An arginine on one strand of this target, an mRNA interferase from Deinococci, offers a binder both a charged tip and a long side chain to lean against. Here a nanobody is mutated around that site, and each variant is compared with the baseline, the best design so far. All structures and outcomes are computed predictions, untested by experiment.

Target: MKQPASESATLERGQIVLVDFGERGQAEVSFKRPAVVVTNNFANYYAPLVTVIPITSQGLDNIYPMQLLLPYTQTGLPKDSKAQVELIGHIRKDRIVRPVGRLSAELLGELDRRIREHLAL

Starting nanobody: QVQLQESGGGLVQAGGSLRLSCAASGSIFSISFMGWYRQAPGKQRELLASINRNGKTFYADSVKDRFTISRDNAKNTVYLQINSLKPEDTAVYYCNSDVLGPNDNYESYWGQGTQVTVSS

This is the structural model for those sequences.
């Protein structure tokens, strides 16, 4: 491991970042959406891949048990949103466009509980 | 649909200060993020500071104690105060804005940039 994060923002668990989820196909489509970083900080620092949970402002009238409401006042998001734990997945770090915000300690604890339940841990 | 115009750059001696301005026009009520980046020749563009719609700010560690972002909502203008300037701060400074579109797709808009040159 080299290249400390001093050249760019440090990536930390619970941070909300803007991610380009665009398809790799015949017609490249840019699709930028926020997501919560849930990989431990050792892996966030050293690994080329991180695990994220996507965020949407859609469907807030129907929040499933594995989803978590994210109030805009507590996250840095532009609108009330929800984290969709069922869509947990990996991305390459070079897909991260910029920071957006961060979960409070309370919200991150709530998210952790939903992750454990969804993954039966 | 958002237009950004930077101003306030120029030549300044090391240790000096400048205030950069970014005036936004167009569909400004849709703006979710205003940020300042810089890019020196041969280097990657780096985010320096930002302010979101809620007024929450972010600063890169490299400038945290020297740069201050602020906003004047009446003028739809974001400012970057850059103090204690060093020759390594020489770069083109860009204003950036994000608009949250339908289905959570973010669209980014950029100004043309303003040159900051710091002489010793």
């Amino acid at each position: 491991m080299k290249q400390p994060a001093s050249e760019s923002a440090t990536l930390e668990r619970g941070q909300i970042v803007l991610v380009d989820f665009g398809e790799r196909g015949q017609a490249e489509v840019s699709f930028k959406r926020p997501a919560v970083v849930v990989t431990n900080n050792f892996a966030n620092y050293y690994a080329p891949l991180v695990t994220v949970i996507p965020i949407t402002s859609q469907g807030l009238d129907n929040i499933y048990p594995m989803q978590l409401l994210l109030p805009y006042t507590q996250t840095g998001l532009p609108k009330d949103s929800k984290a969709q734990v069922e869509l947990i997945g990996h991305i390459r770090k070079d897909r991260i466009v910029r920071p957006v915000g961060r979960l409070s300690a309370e919200l991150l604890g709530e998210l952790d509980r939903r992750i454990r339940e969804h993954l039966a841990l | 649909q958002v237009q950004l115009q930077e101003s306030g750059g120029g030549l300044v001696q090391a240790g000096g200060s400048l205030r950069l301005s970014c005036a936004a026009s167009g569909s400004i009520f849709s703006i979710s993020f205003m940020g300042w980046y810089r890019q020196a020749p041969g280097k990657q563009r780096e985010l320096l500071a930002s302010i979101n719609r809620n007024g929450k700010t972010f600063y890169a560690d490299s400038v945290k104690d020297r740069f201050t972002i602020s906003r004047d909502n009446a003028k739809n203008t974001v400012y970057l105060q850059i103090n204690s300037l060093k020759p390594e701060d020489t770069a083109v400074y860009y204003c950036n804005s994000d608009v949250l579109g339908p289905n959570d797709n973010y669209e980014s808009y950029w100004g043309q940039g303003t040159q900051v040159t710091v002489s010793s």

Numbering runs sequentially along each chain, not by an antibody scheme. The arginine is target Arg98, which initially rests against binder Phe33 and forms a salt bridge with binder Asp98. Further along CDR3, binder residues 103 to 106 lie beside target Lys32 and Arg33.

## Positions 58, 104 and 105

The first variant puts isoleucine in place of Phe58, asparagine in place of Asp104 and glycine in place of Asn105. It scores far below the starting design.

Originally, Phe58 meets target Pro99, Asp104 hydrogen-bonds to target Thr56 and Ser57, and Asn105 bonds to the backbone of target Lys32. The variant cannot be placed reliably, so no single mutation can be blamed.

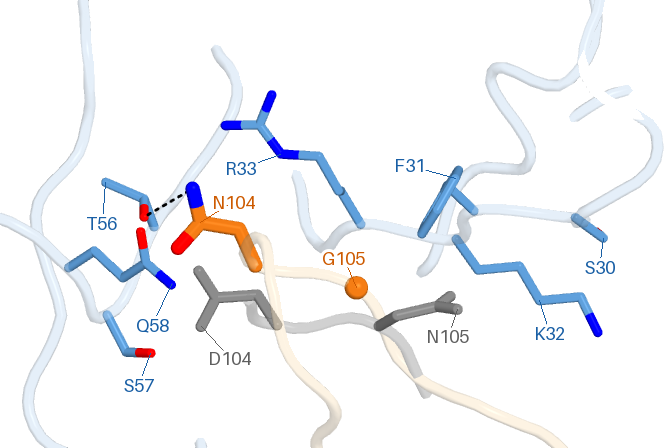
Asparagine in place of Asp104 and glycine in place of Asn105 near target Lys32, Thr56 and Ser57, with old side chains gray, new ones orange and target residues blue. Dashes in these pictures mark polar contacts in a single prediction; the text follows the consensus of the predictions, so the two can differ.

## Positions 33, 54 and 103

With valine in place of Phe33, leucine in place of Asn54 and serine in place of Asn103, the modelled interaction gets much stronger. All three enter the baseline.

The nanobody shifts. Val33 keeps the contact with target Arg98, bonds to it through its own backbone and reaches target Val100. Position 54 moves from target Tyr72 to Gly76, while Ser103 only grazes target Arg33. Binder Asn52 and Phe58 also gain contacts with Val100. Better overall seating may explain the gain, which belongs to the trio together.

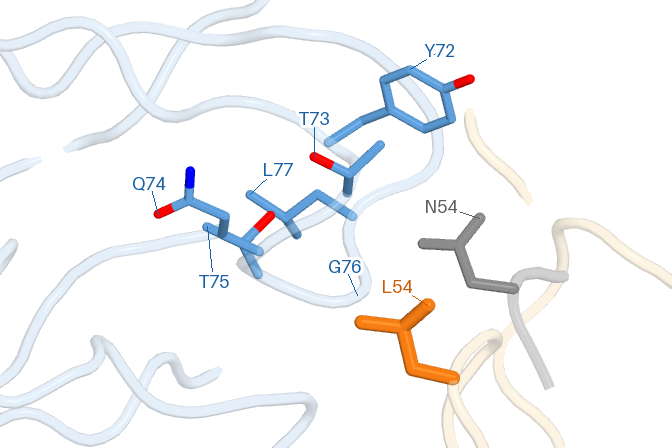
Leucine in place of Asn54, beside target residues Tyr72 to Leu77.

## Position 33

Tyrosine in place of Val33 underperforms badly in silico, so valine stays. Tyrosine still hydrogen-bonds to target Arg98, but the backbone bond and the contact with target Val100 disappear, and binder Phe58 loses target Val100 and Gly101. Like the original phenylalanine, it may be too bulky for close seating.

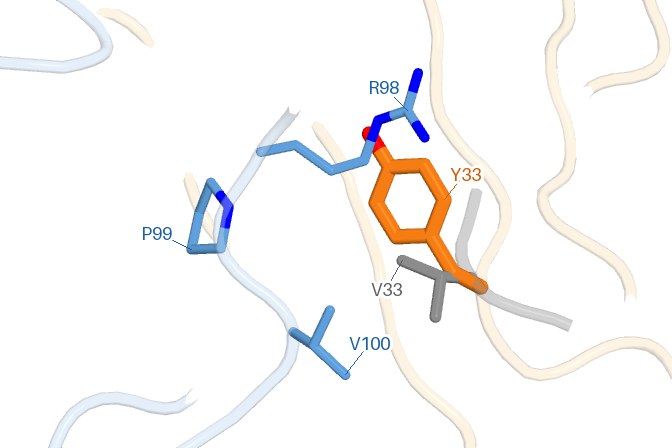
Tyrosine in place of Val33, with target Arg98, Pro99 and Val100.

## Positions 98, 106 and 108

Combining glycine in place of Asp98, lysine in place of Tyr106 and lysine in place of Ser108 is computed to be highly unfavorable.

In the baseline, Asp98 pairs with target Arg98, Tyr106 nestles among target Leu18, Lys32, Pro34 and Pro78, and Ser108 bonds to that lysine. No dependable arrangement emerges for the variant. Lost packing and added positive charge near a basic surface are both plausible causes.

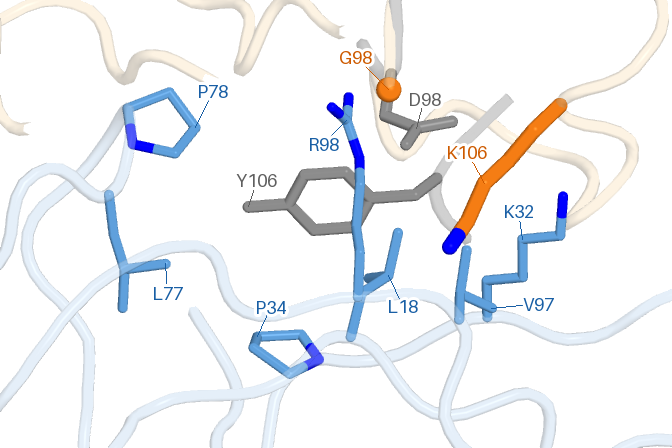
Lysine in place of Tyr106 and glycine in place of Asp98, overlaid on the baseline pose near target Leu18, Lys32 and Arg98.

## Position 103

Arginine in place of Ser103 scores level with the baseline and is not kept. A glancing contact with target Arg33 becomes a backbone hydrogen bond, while binder Asp104 loses touch with target Gln58. The side chain here seems to matter little.

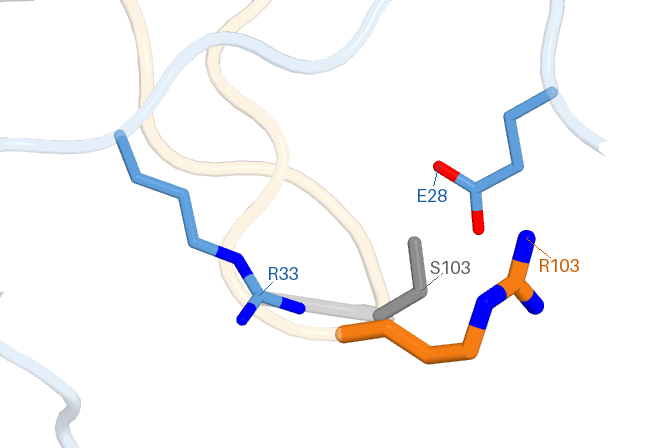
Arginine in place of Ser103, with target Glu28 and Arg33.

## Position 104

The modelled interaction gets weaker with serine in place of Asp104. Serine preserves the hydrogen bonds to target Thr56 and Ser57 but gives up the salt bridge and packing with target Arg33. That suggests aspartate's charge supplies something a hydroxyl cannot.

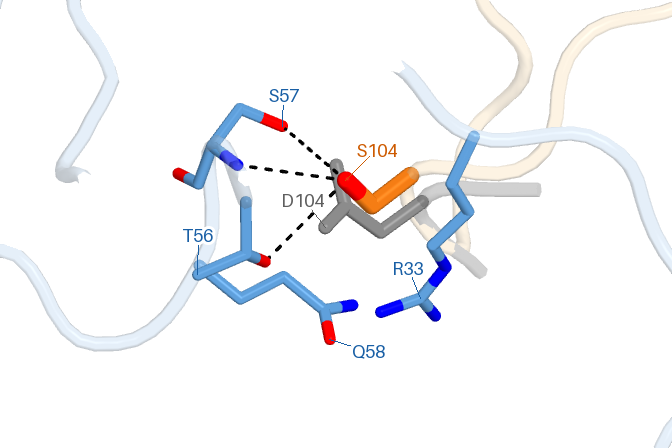
Serine in place of Asp104, among target Arg33, Thr56, Ser57 and Gln58.

## Position 31

Leucine in place of Ile31 is computed to be neutral, and isoleucine remains. Both merely brush target Pro78, so reshaping this hydrophobic CDR1 side chain probably has little to act on.

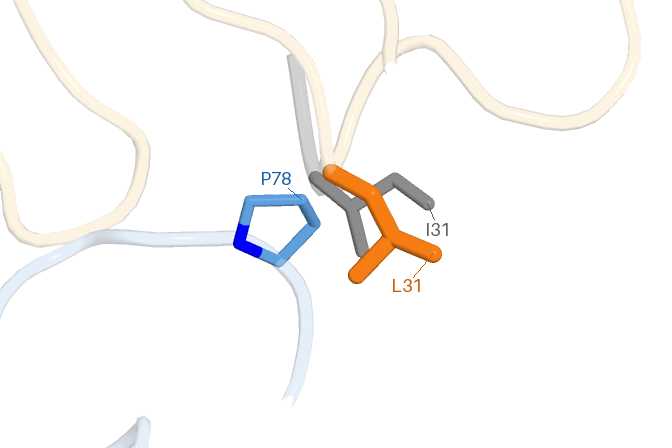
Leucine in place of Ile31, near target Pro78.

## Position 59

Tryptophan in place of Tyr59 performs about the same in silico, leaving the baseline unchanged. Either residue leans on target Ser6 and pairs its backbone with those of target Glu7 and Ala9. Such main-chain bonds are presumably indifferent to which ring is attached.

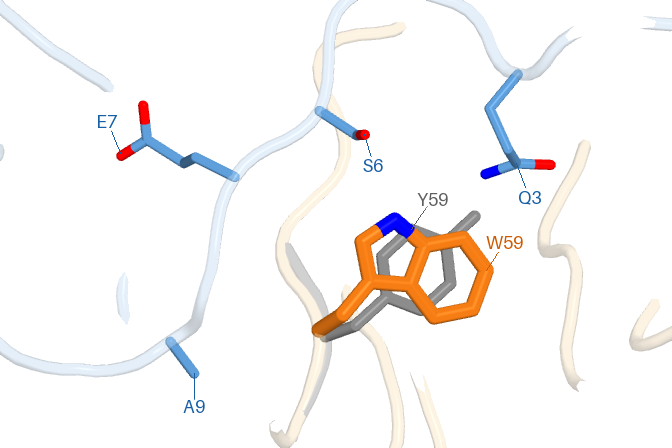
Tryptophan in place of Tyr59, alongside target Ser6, Glu7 and Ala9.

## Positions 58, 98 and 106

A variant with methionine in place of Phe58, asparagine in place of Asp98 and phenylalanine in place of Tyr106 scores far below the baseline.

The nanobody moves, and position 58 leaves target Pro99, Val100 and Gly101 for Thr75. Asn98 holds target Arg98 by a hydrogen bond instead of a salt bridge, and Phe106 slips away from target Pro34 and Pro78. These effects cannot be separated.

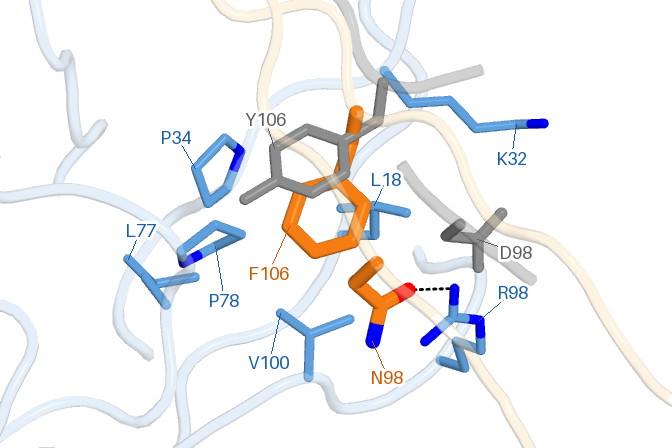
Phenylalanine in place of Tyr106 and asparagine in place of Asp98, with target Leu18, Lys32 and Arg98.

## Position 56

Glutamine in place of Lys56 outperforms the baseline in silico and is carried forward. Lysine forms a salt bridge with target Glu7, whereas glutamine lies against target Arg102 and bonds to its backbone. Binder Phe58 now reaches Arg102 too, and binder Leu54 adds target Thr75. A neutral amide probably approaches that arginine more easily than a positive charge does.

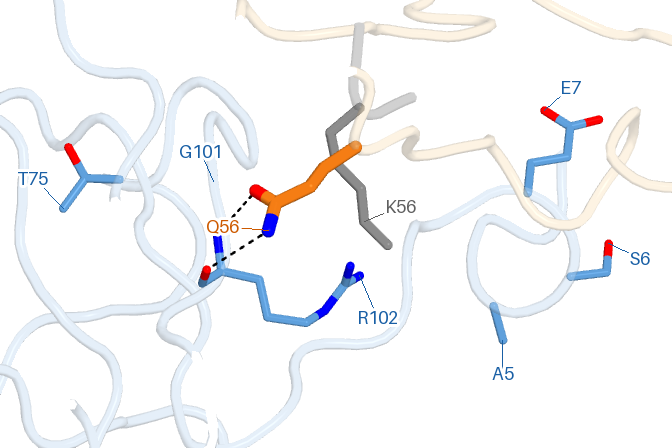
Glutamine in place of Lys56, with target Glu7, Thr75 and Arg102.

## Position 52

Lysine in place of Asn52 makes the modelled interaction much weaker. Asparagine hydrogen-bonds to the backbone of target Val100, while the variant has no trustworthy placement to inspect. A long, charged chain may not fit where the short amide does.

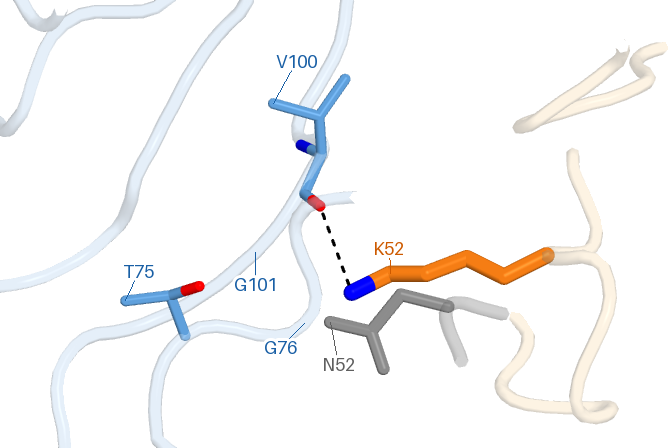
Lysine in place of Asn52, near target Gly76, Val100 and Gly101.

## Positions 29, 31 and 54

Together, isoleucine in place of Phe29, arginine in place of Ile31 and threonine in place of Leu54 are computed to be unfavorable.

Positions 29 and 31 hardly engage the target before or after. Leu54 spans target Gln74, Thr75 and Gly76, but threonine reaches only Gly76. Reduced coverage of this loop may contribute, despite new hydrogen bonds elsewhere.

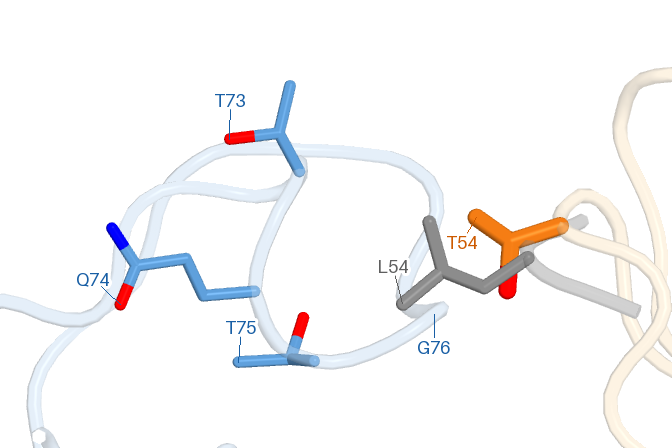
Threonine in place of Leu54, beside target residues Thr73 to Gly76.

## Positions 32, 57 and 58

With asparagine in place of Ser32, alanine in place of Thr57 and threonine in place of Phe58, the design underperforms in silico.

Position 32 lets go of target Pro78, and position 57 loses a faint contact with target Arg102. Where Phe58 covers target Pro99 through Arg102, threonine meets only the proline. The missing ring is a reasonable suspect, though it is not tested alone.

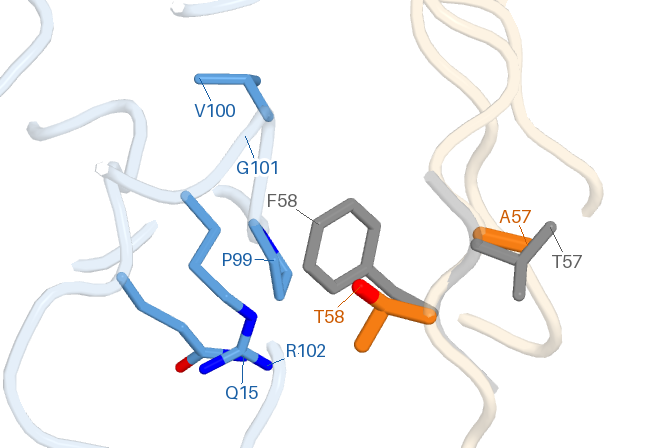
Threonine in place of Phe58 and alanine in place of Thr57, with target Pro99 to Arg102.

## Position 34

Phenylalanine in place of Met34 scores below the baseline. Neither residue does more than skim target Arg98, and the variant even gains contacts elsewhere, so the interface does not explain this result.

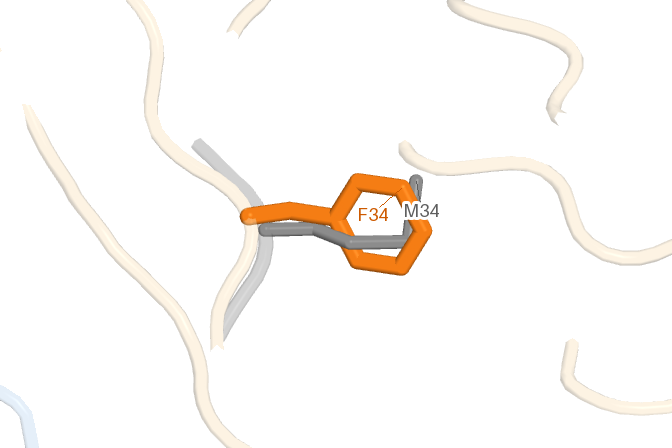
Phenylalanine in place of Met34, with no target residue near enough to draw.

## Positions 32, 50 and 58

Threonine in place of Ser32, arginine in place of Ser50 and serine in place of Phe58 leave the modelled interaction far weaker.

Thr32 adds target Leu77 and Val100 to its contacts, but Ser58 loses hold of the target strand. Arg50 brings a positive charge close to target Arg98, and binder Asp104 loses its salt bridge. Repulsion and lost packing could both contribute.

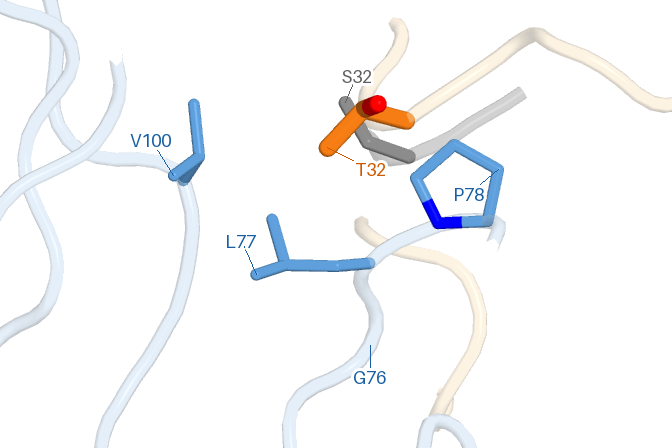
Threonine in place of Ser32, with target Leu77, Pro78 and Val100.

## Position 98

Histidine in place of Asp98 is computed to be favorable and joins the baseline. The contact with target Leu18 persists, while the salt bridge to target Arg98 gives way to packing plus a hydrogen bond. A polar ring can offer both at once, which may suit this arginine better than charge or a small amide does.

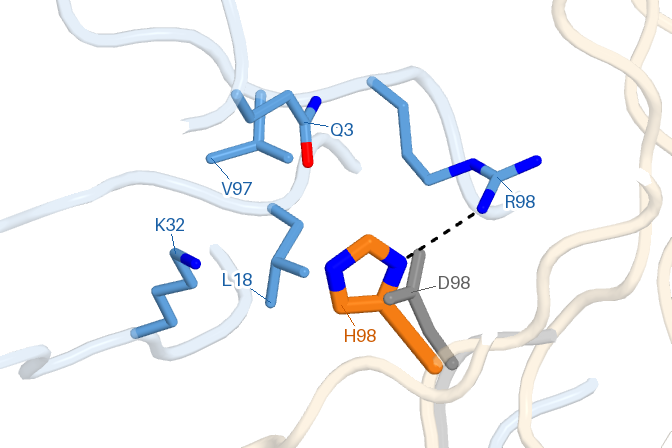
Histidine in place of Asp98, with target Leu18, Lys32 and Arg98.

## What this target wants

The best design scores far above the start, with a confidently predicted interface. Its new residues are Val33, Leu54, Gln56, His98 and Ser103.

Final nanobody: QVQLQESGGGLVQAGGSLRLSCAASGSIFSISVMGWYRQAPGKQRELLASINRLGQTFYADSVKDRFTISRDNAKNTVYLQINSLKPEDTAVYYCNSHVLGPSDNYESYWGQGTQVTVSS

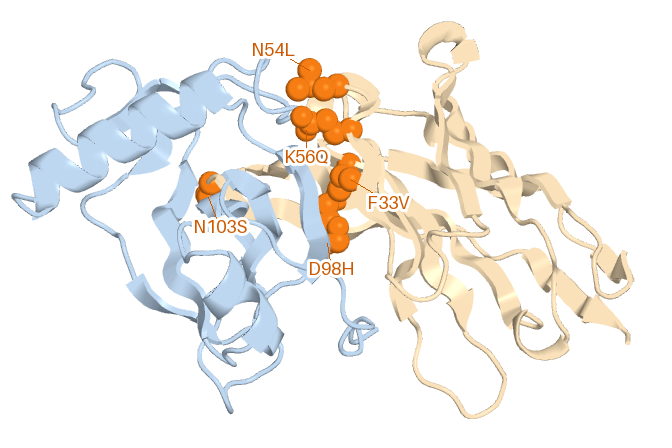
The final complex, with the target pale blue, the binder pale orange and side chains changed from the start as orange spheres.

Around target Arg98, the predictions favor a compact hydrophobic residue at binder position 33 and a hydrogen-bonding ring at 98. Along target Pro99 to Arg102, they favor neutral amides at binder positions 52 and 56 to bond with the backbone. Binder position 104 does better with an acid facing target Arg33.

Combined mutations give less direct support for three more binder residues: Phe58 across that same strand, Leu54 on the target's Thr73 to Gly76 loop, and Tyr106 among target Leu18, Pro34 and Pro78. The single swaps at binder positions 31, 59 and 103 change little.

The predictions argue against bulky rings at binder positions 33 and 34, shrinking position 58, and adding positive charge at 50, 52, 106 or 108, which face an already basic site.